Side-chain choices in a minibinder for monooxygenase ycnE

The target is monooxygenase ycnE from Morganellaceae: MSEIRIVATVIAKDNEVDFVKAATKSIVEPSNKDEGCLQYELHQDNANPNIFIFFEIWKDQKSLDKHNGTQHLKDFIEKIEDKIDSLDVKLISKIA

The starting design is a 63-residue minibinder: SENDPEEDIAKLMLFMLLGRIKRKIENMLKEMGDSGDEEIKRILRELWSIADEAAEVVLRPNQ

Here is the predicted structure of the unmutated complex.
């Protein structure tokens, strides 16, 4: 209830996969150091290499809000925004 | 609702959309080059500034 769980999916444009892969990898370490970050992991889809998926857990909403205001997240978004087909962010709950 | 996680996500998405607008304007200015219409360039720079100001505000953390 207090924790915030996120699945963020980035789909790179066909000609930008290597760039987007490097950019998504680069945000993992700084994000794990953000206050209240309990989990920040990056995965690539086995079937479609264009798809990158973050699994995130934040201690509370204040921590997530603070993360969203960091320079490293702003820089990341600016790097990829014209190189992706989509960014989808889902809030999820642990039910088991 | 001001600390709603869905609101935080919407702000992040809006920040990205504003950034895409800025990048598109930058590309238009680059393609126009020195020979482009100066009035159109001025308008594009004003639109860029508006988008940039909005992006600054969107991710400003609450007190």
């Amino acid at each position: 209830m207090s924790e915030i769980r996120i699945v963020a999916t980035v789909i790179a444009k066909d000609n930008e996969v290597d760039f987007v892969k490097a950019a998504t990898k680069s945000i993992v370490e700084p994000s794990n150091k953000d206050e209240g970050c309990l989990q920040y992991e990056l995965h690539q889809d086995n079937a479609n290499p264009n798809i990158f998926i973050f699994f995130e857990i934040w201690k509370d909403q204040k921590s997530l809000d603070k993360h969203n205001g960091t320079q490293h997240l702003k820089d990341f978004i600016e790097k990829i925004e014209d190189k992706i087909d989509s960014l989808d962010v889902k809030l999820i709950s642990k039910i088991a | 609702s001001e600390n709603d996680p869905e609101e935080d996500i919407a702000k992040l998405m809006l920040f990205m959309l504003l950034g895409r607008i800025k990048r598109k304007i930058e590309n238009m200015l680059k393609e126009m080059g020195d020979s482009g219409d100066e009035e159109i360039k001025r308008i594009l720079r004003e639109l860029w500034s508006i988008a940039d100001e909005a992006a600054e505000v969107v991710l400003r953390p609450n007190q």

The site spans helices and strands of the target. Ile4, Leu64, Leu73, Ile77, Ile84, Leu87, Val89 and Leu91 provide hydrophobic surface, while its polar residues include Gln61, Asp65, Asn68, Lys74 and an acidic group of Glu78, Glu81 and Asp82. The binder meets them mainly with its first helix. Below, Ile4 and all residues numbered 61 or higher are the target's, and every replacement is in the binder.

All structures and outcomes here are a model's predictions, plausible but untested by experiment. Each candidate is made from the incumbent, the best design so far, and its replacements are kept only if it does better.

The first candidate combines I9V and G19A. Ile9 rests on the target's Val89 and Leu91, and Gly19 only grazes Glu81. Computed binding is about unchanged. Val9 keeps both partners, so the shorter branched side chain seems sufficient, while Ala19 scarcely reaches Glu78 and Glu81.

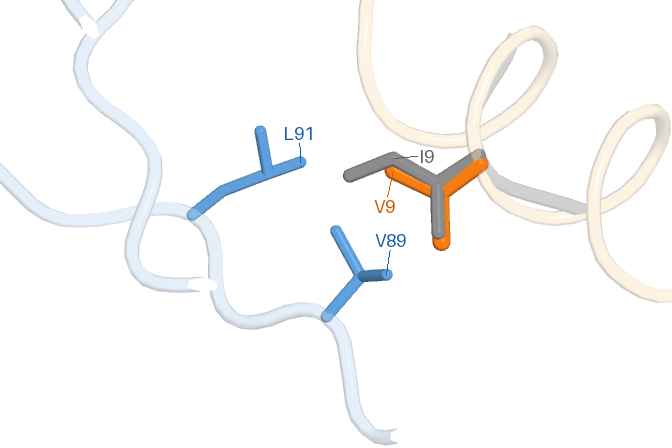
I9V is shown with the old side chain in gray, the new in orange, and target residues Val89 and Leu91 in blue. Here and below, any dashes link polar atoms that lie close in one sampled model; the text counts only contacts that most of the models share.

P5T alters a proline lying against Ile4, Gln61 and Leu91, and F15W a ring lying against Lys74 and Ile77. The modelled interface deteriorates. The binder cannot be placed reliably, so its new contacts are unknown. Threonine may cover the hydrophobic surface less well, or tryptophan may be too broad.

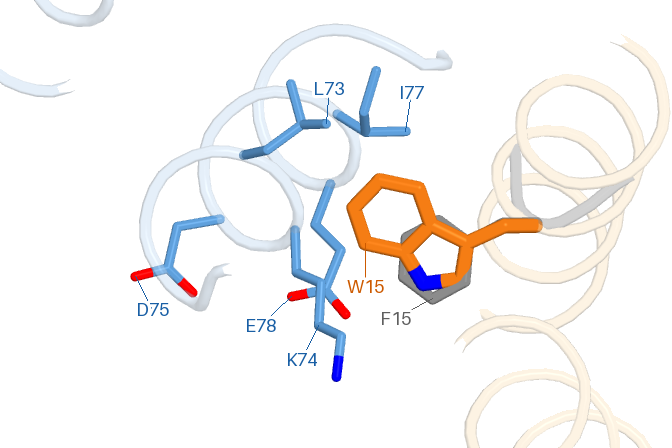
F15W is overlaid on the incumbent's pose near target Lys74, Ile77 and Glu78.

Next come N3T and D8E. Asn3 has a backbone hydrogen bond with Gln61, and Asp8 sits near the similarly charged Asp65. By the model, this candidate is about as likely to bind as the incumbent. Thr3 only brushes Gln61 and Asp65. Glu8 packs against Asp65, but the charge conflict remains, perhaps offsetting the added contact.

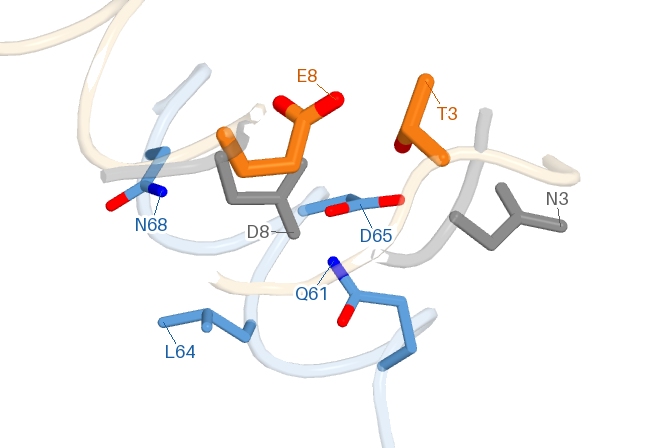
D8E and N3T appear with target Gln61, Leu64, Asp65 and Asn68.

D8L removes that acid near Asp65, while R23K changes an arginine that forms a salt bridge with Glu81 and touches Asp82. Computed binding goes down, and no dependable pose emerges. Leucine may suit its partly polar surroundings poorly, or lysine may lack arginine's reach across the acidic group.

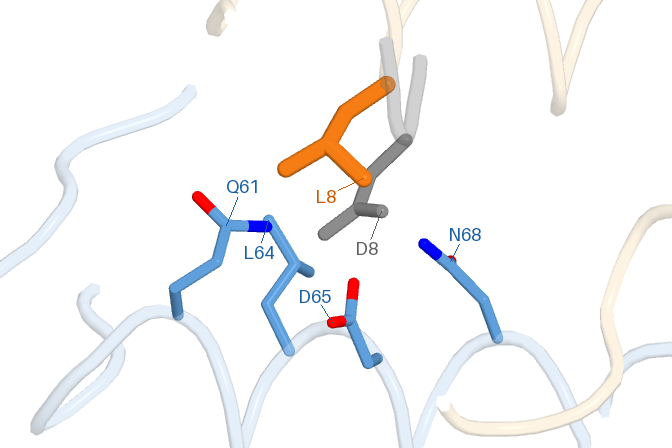
D8L is drawn among target Gln61, Leu64, Asp65 and Asn68.

L12H and F15Y change two neighbours of the target's Ile77, with Leu12 also touching Leu73 and Phe15 touching Lys74. The model rates this candidate less likely to bind and leaves its position uncertain. Both replacements add polar atoms near hydrophobic surface, where burying them is probably costly.

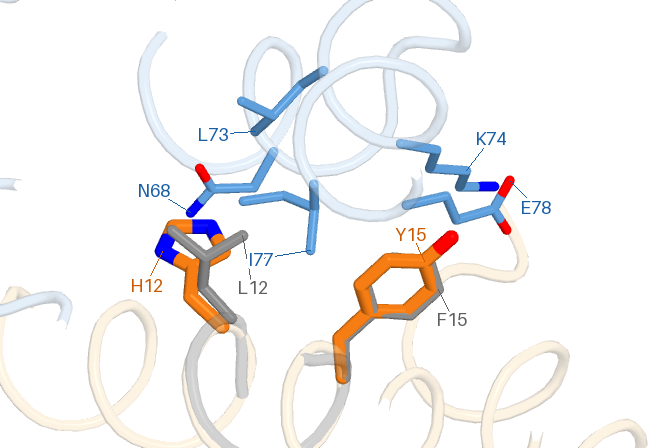
L12H and F15Y are superimposed on the incumbent's pose by target Leu73, Lys74 and Ile77.

D4T is paired with M16Y. The binder's Asp4 grazes Gln61, whereas Met16 nestles among Ile77, Glu81, Ile84 and Leu87. The modelled interface improves, and both replacements are kept. Tyr16 has the same partners, Thr4 remains peripheral, and Asp8 now touches Leu64. The rigid ring plausibly fills the space better than methionine, although neither replacement is tested alone.

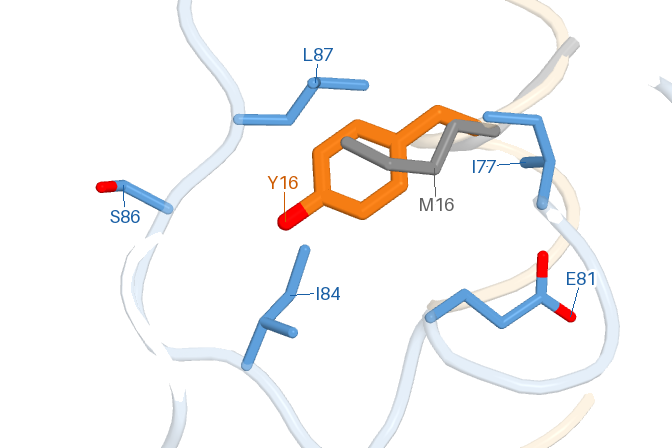
M16Y is shown among target Ile77, Glu81, Ile84 and Leu87.

E2V removes the salt bridge between this incumbent's Glu2 and the target's Lys62, and Y16S shrinks the residue against Ile77, Glu81, Ile84 and Leu87. Computed binding goes down sharply, with no trustworthy arrangement of the chains. Serine probably leaves hydrophobic surface uncovered, and the lost charge pair may add to the cost.

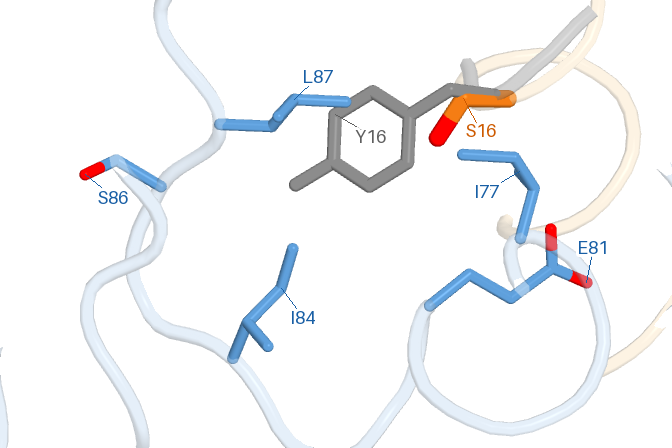
Y16S appears beside target Ile77, Glu81, Ile84 and Leu87.

N3S and L12Y replace the asparagine bonded to Gln61 and the leucine on Leu73 and Ile77. This candidate is far less likely to bind, by the model. Its contacts are unresolved, but tyrosine, like histidine earlier, may be too rigid and polar for the space Leu12 occupies.

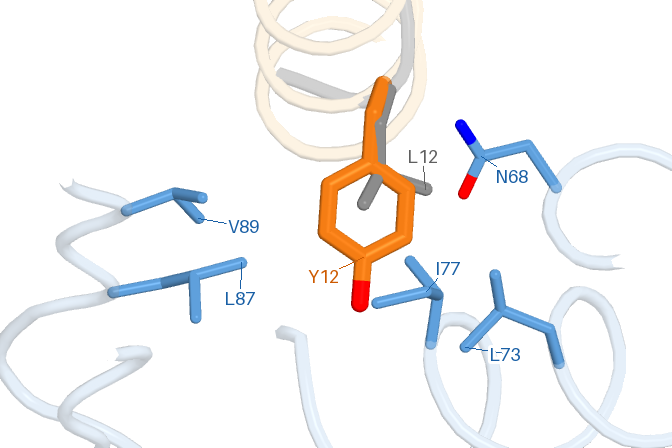
L12Y is drawn with target Asn68, Leu73, Ile77, Leu87 and Val89.

P5F and D8K follow. Pro5 lies on Ile4, Gln61 and Leu91, while Asp8 now hydrogen-bonds to Gln61 and touches Leu64 and Asp65. The modelled interface deteriorates severely, leaving no clear pose. Lysine ought to complement Asp65 in charge, so the bulk of either new side chain may be responsible.

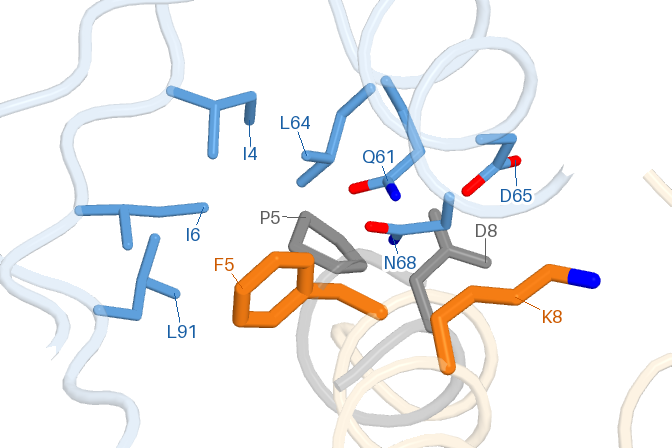
P5F and D8K are shown near target Ile4, Gln61, Leu64, Asp65 and Leu91.

E2Q neutralizes the partner of the target's Lys62, and I9L moves the branch point of the side chain on Val89 and Leu91. Computed binding goes down. Gln2 makes no lasting contact, Leu9 keeps both partners, and Asp8 loses Leu64. The missing salt bridge or a small shift around leucine could explain the decline.

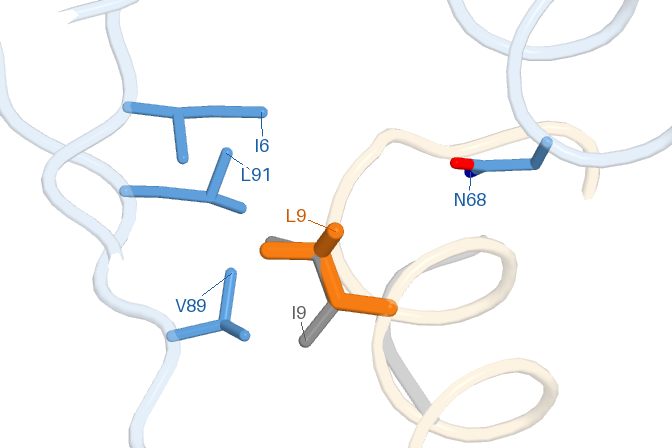
I9L appears with target Ile6, Asn68, Val89 and Leu91.

R20E and L59Y change an arginine resting on Glu81 and a binder loop residue resting on Lys74. By the model, binding becomes much less likely, and the placement is unreliable. Glu20 would face an acidic surface, making repulsion a reasonable suspect, though Tyr59 may also fit badly.

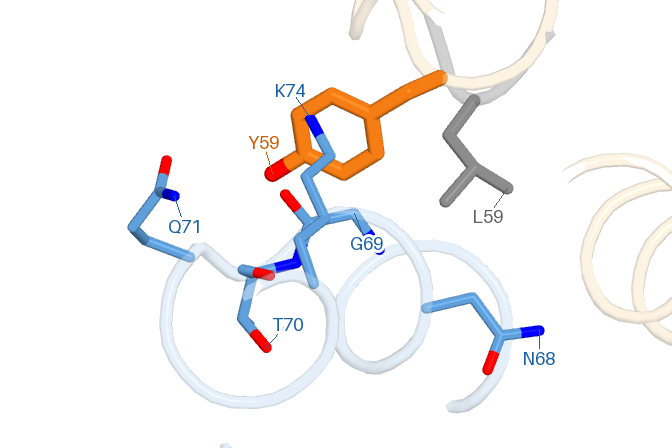
L59Y is laid onto the incumbent's pose near target Asn68, Gly69 and Lys74.

Y16K replaces the ring among Ile77, Glu81, Ile84 and Leu87, and R23A truncates the arginine touching Glu81 and Asp82. Computed binding goes down steeply. No convincing complex is predicted, perhaps because the pair puts a charge against hydrophobic residues while removing a salt bridge.

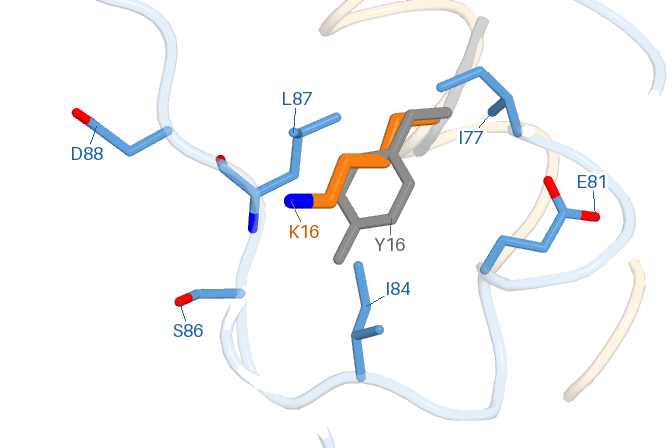
Y16K is overlaid on the incumbent's pose among target Ile77, Glu81, Ile84 and Leu87.

Another candidate joins D8K, beside Gln61, Leu64 and Asp65, to Y16W, beside Ile77, Glu81, Ile84 and Leu87. The modelled interface deteriorates greatly, and its geometry is uncertain. Tryptophan may exceed the available room, but D8K appeared in an earlier large decline and could be responsible here too.

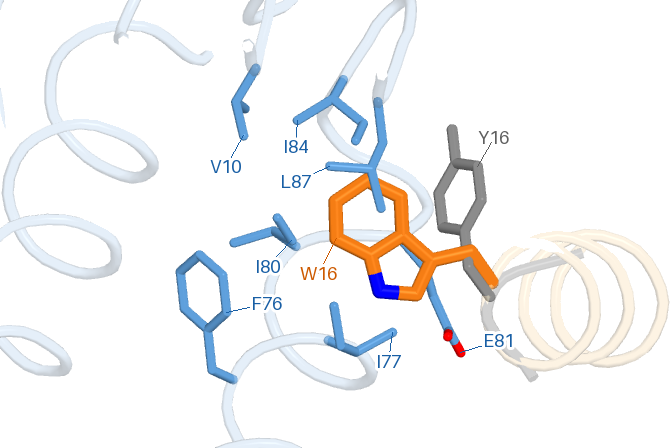
Y16W is superimposed on the incumbent's pose with target Phe76, Ile77, Ile80, Ile84 and Leu87.

F15Y and R20F alter the ring now touching Lys74, Ile77 and Glu78 and the arginine on Glu81. The model finds this candidate far less likely to bind and cannot settle on a pose. Burying the added hydroxyl may be unfavorable, as may losing a positive charge beside the target's acids.

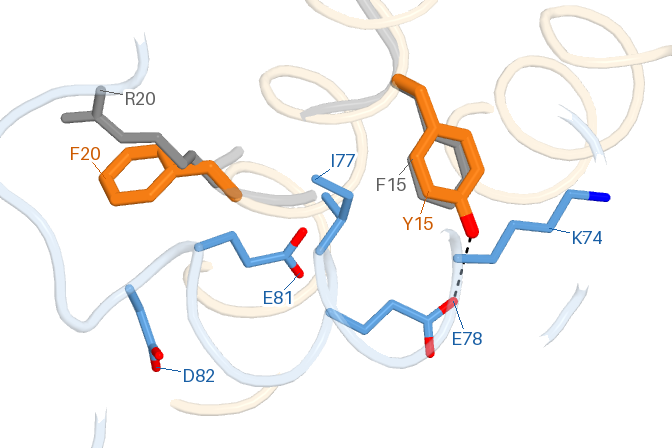
F15Y and R20F are drawn with target Lys74, Ile77, Glu78, Glu81 and Asp82.

I9V returns with G19V, at the isoleucine on Val89 and Leu91 and the glycine that hardly reaches Glu81. Computed binding goes up, and both replacements enter the incumbent. Val9 holds its contacts and Val19 packs against Glu78 and Glu81, while Leu12 gains Asn68 and Met13 gains Val89. Since I9V with G19A was neutral, valine's greater reach at position 19 is the likely cause, although that comparison predates D4T and M16Y.

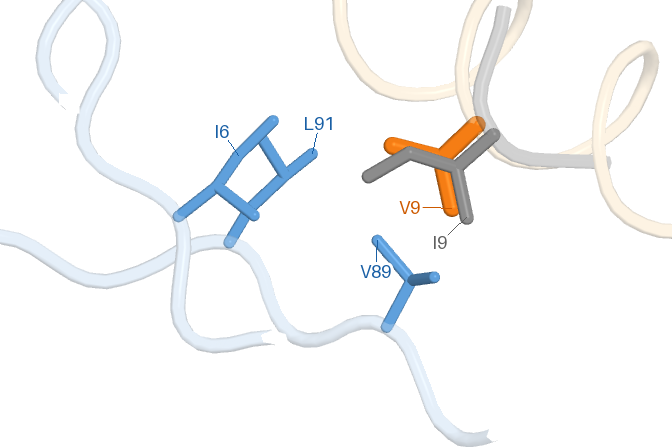
I9V is shown against target Ile6, Val89 and Leu91.

D8S comes with G36D. Asp8 at this stage contacts Gln61, Leu64, Asn68 and the like-charged Asp65, while Gly36 lies in a loop with no stable target contact. The candidate is more likely to bind, by the model, and becomes the incumbent. Ser8 hydrogen-bonds to Gln61 and Asp65 and still touches Leu64. Asn3 also bonds to Asp65, though the contacts just gained by Leu12 and Met13 lapse. Asp36 stays clear of the target, so exchanging repulsion for hydrogen bonding is the likelier explanation.

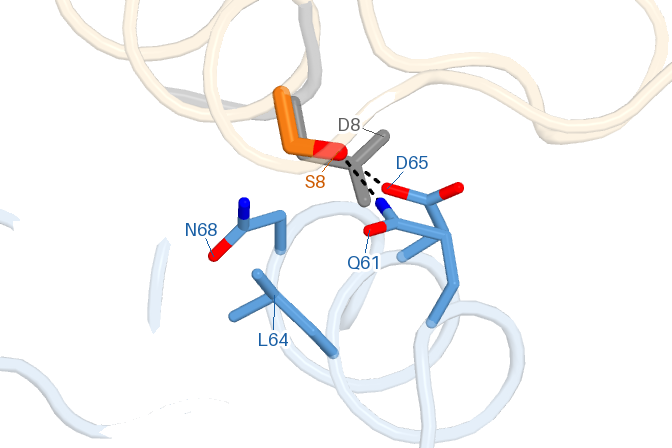
D8S appears among target Gln61, Leu64, Asp65 and Asn68.

S8Y and V19W enlarge the serine bonded to Gln61 and Asp65 and the valine on Glu78 and Glu81. Computed binding goes down markedly, without a credible pose. Either ring may be too large to let the helix lie close to the target.

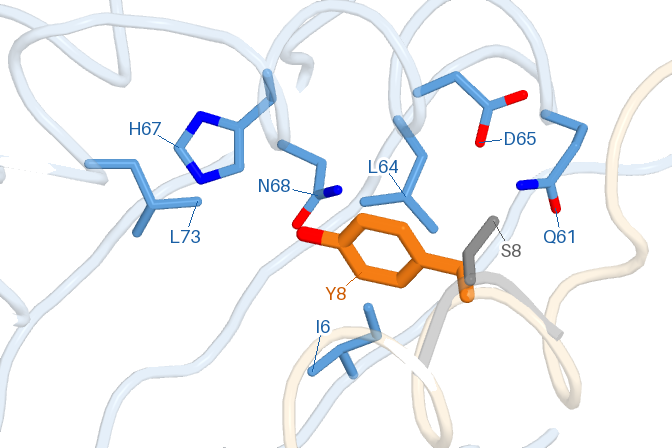
S8Y is drawn near target Gln61, Leu64, Asp65 and Asn68.

The best design carries D4T, D8S, I9V, M16Y, G19V and G36D. Its interface is confidently predicted, and by the model it is far more likely to bind than the start.

Its sequence is: SENTPEESVAKLMLFYLLVRIKRKIENMLKEMGDSDDEEIKRILRELWSIADEAAEVVLRPNQ

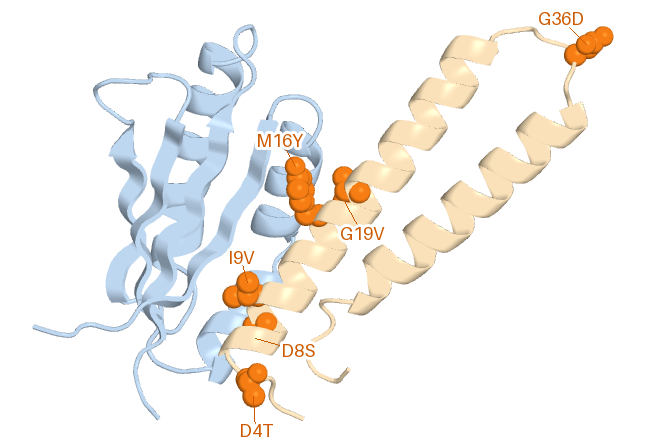
The final complex shows the target in pale blue and the binder in pale orange, with side chains that differ from the start as orange spheres.

For this target, the predictions favor a helix with a closely fitted hydrophobic face. The binder's Pro5, Glu6, Val9 and Met13 cover the target's strands, with isoleucine apparently also acceptable at position 9. Leu12, Phe15 and Tyr16 surround the target's Ile77, and Leu59 adds contact with Asn68 and Lys74 from a loop.

Around the target's acids, the model prefers a small, neutral hydrogen-bond donor at binder position 8, the moderate bulk of valine at 19, and arginines at 20 and 23, the latter forming salt bridges with Glu81 and Asp82. It disfavors candidates that replace Pro5 or either arginine, put polar or larger rings at 12 or 15, put serine, lysine or tryptophan at 16, or put large rings at 8 and 19. Because the replacements come in pairs, each of these single-position preferences remains an inference.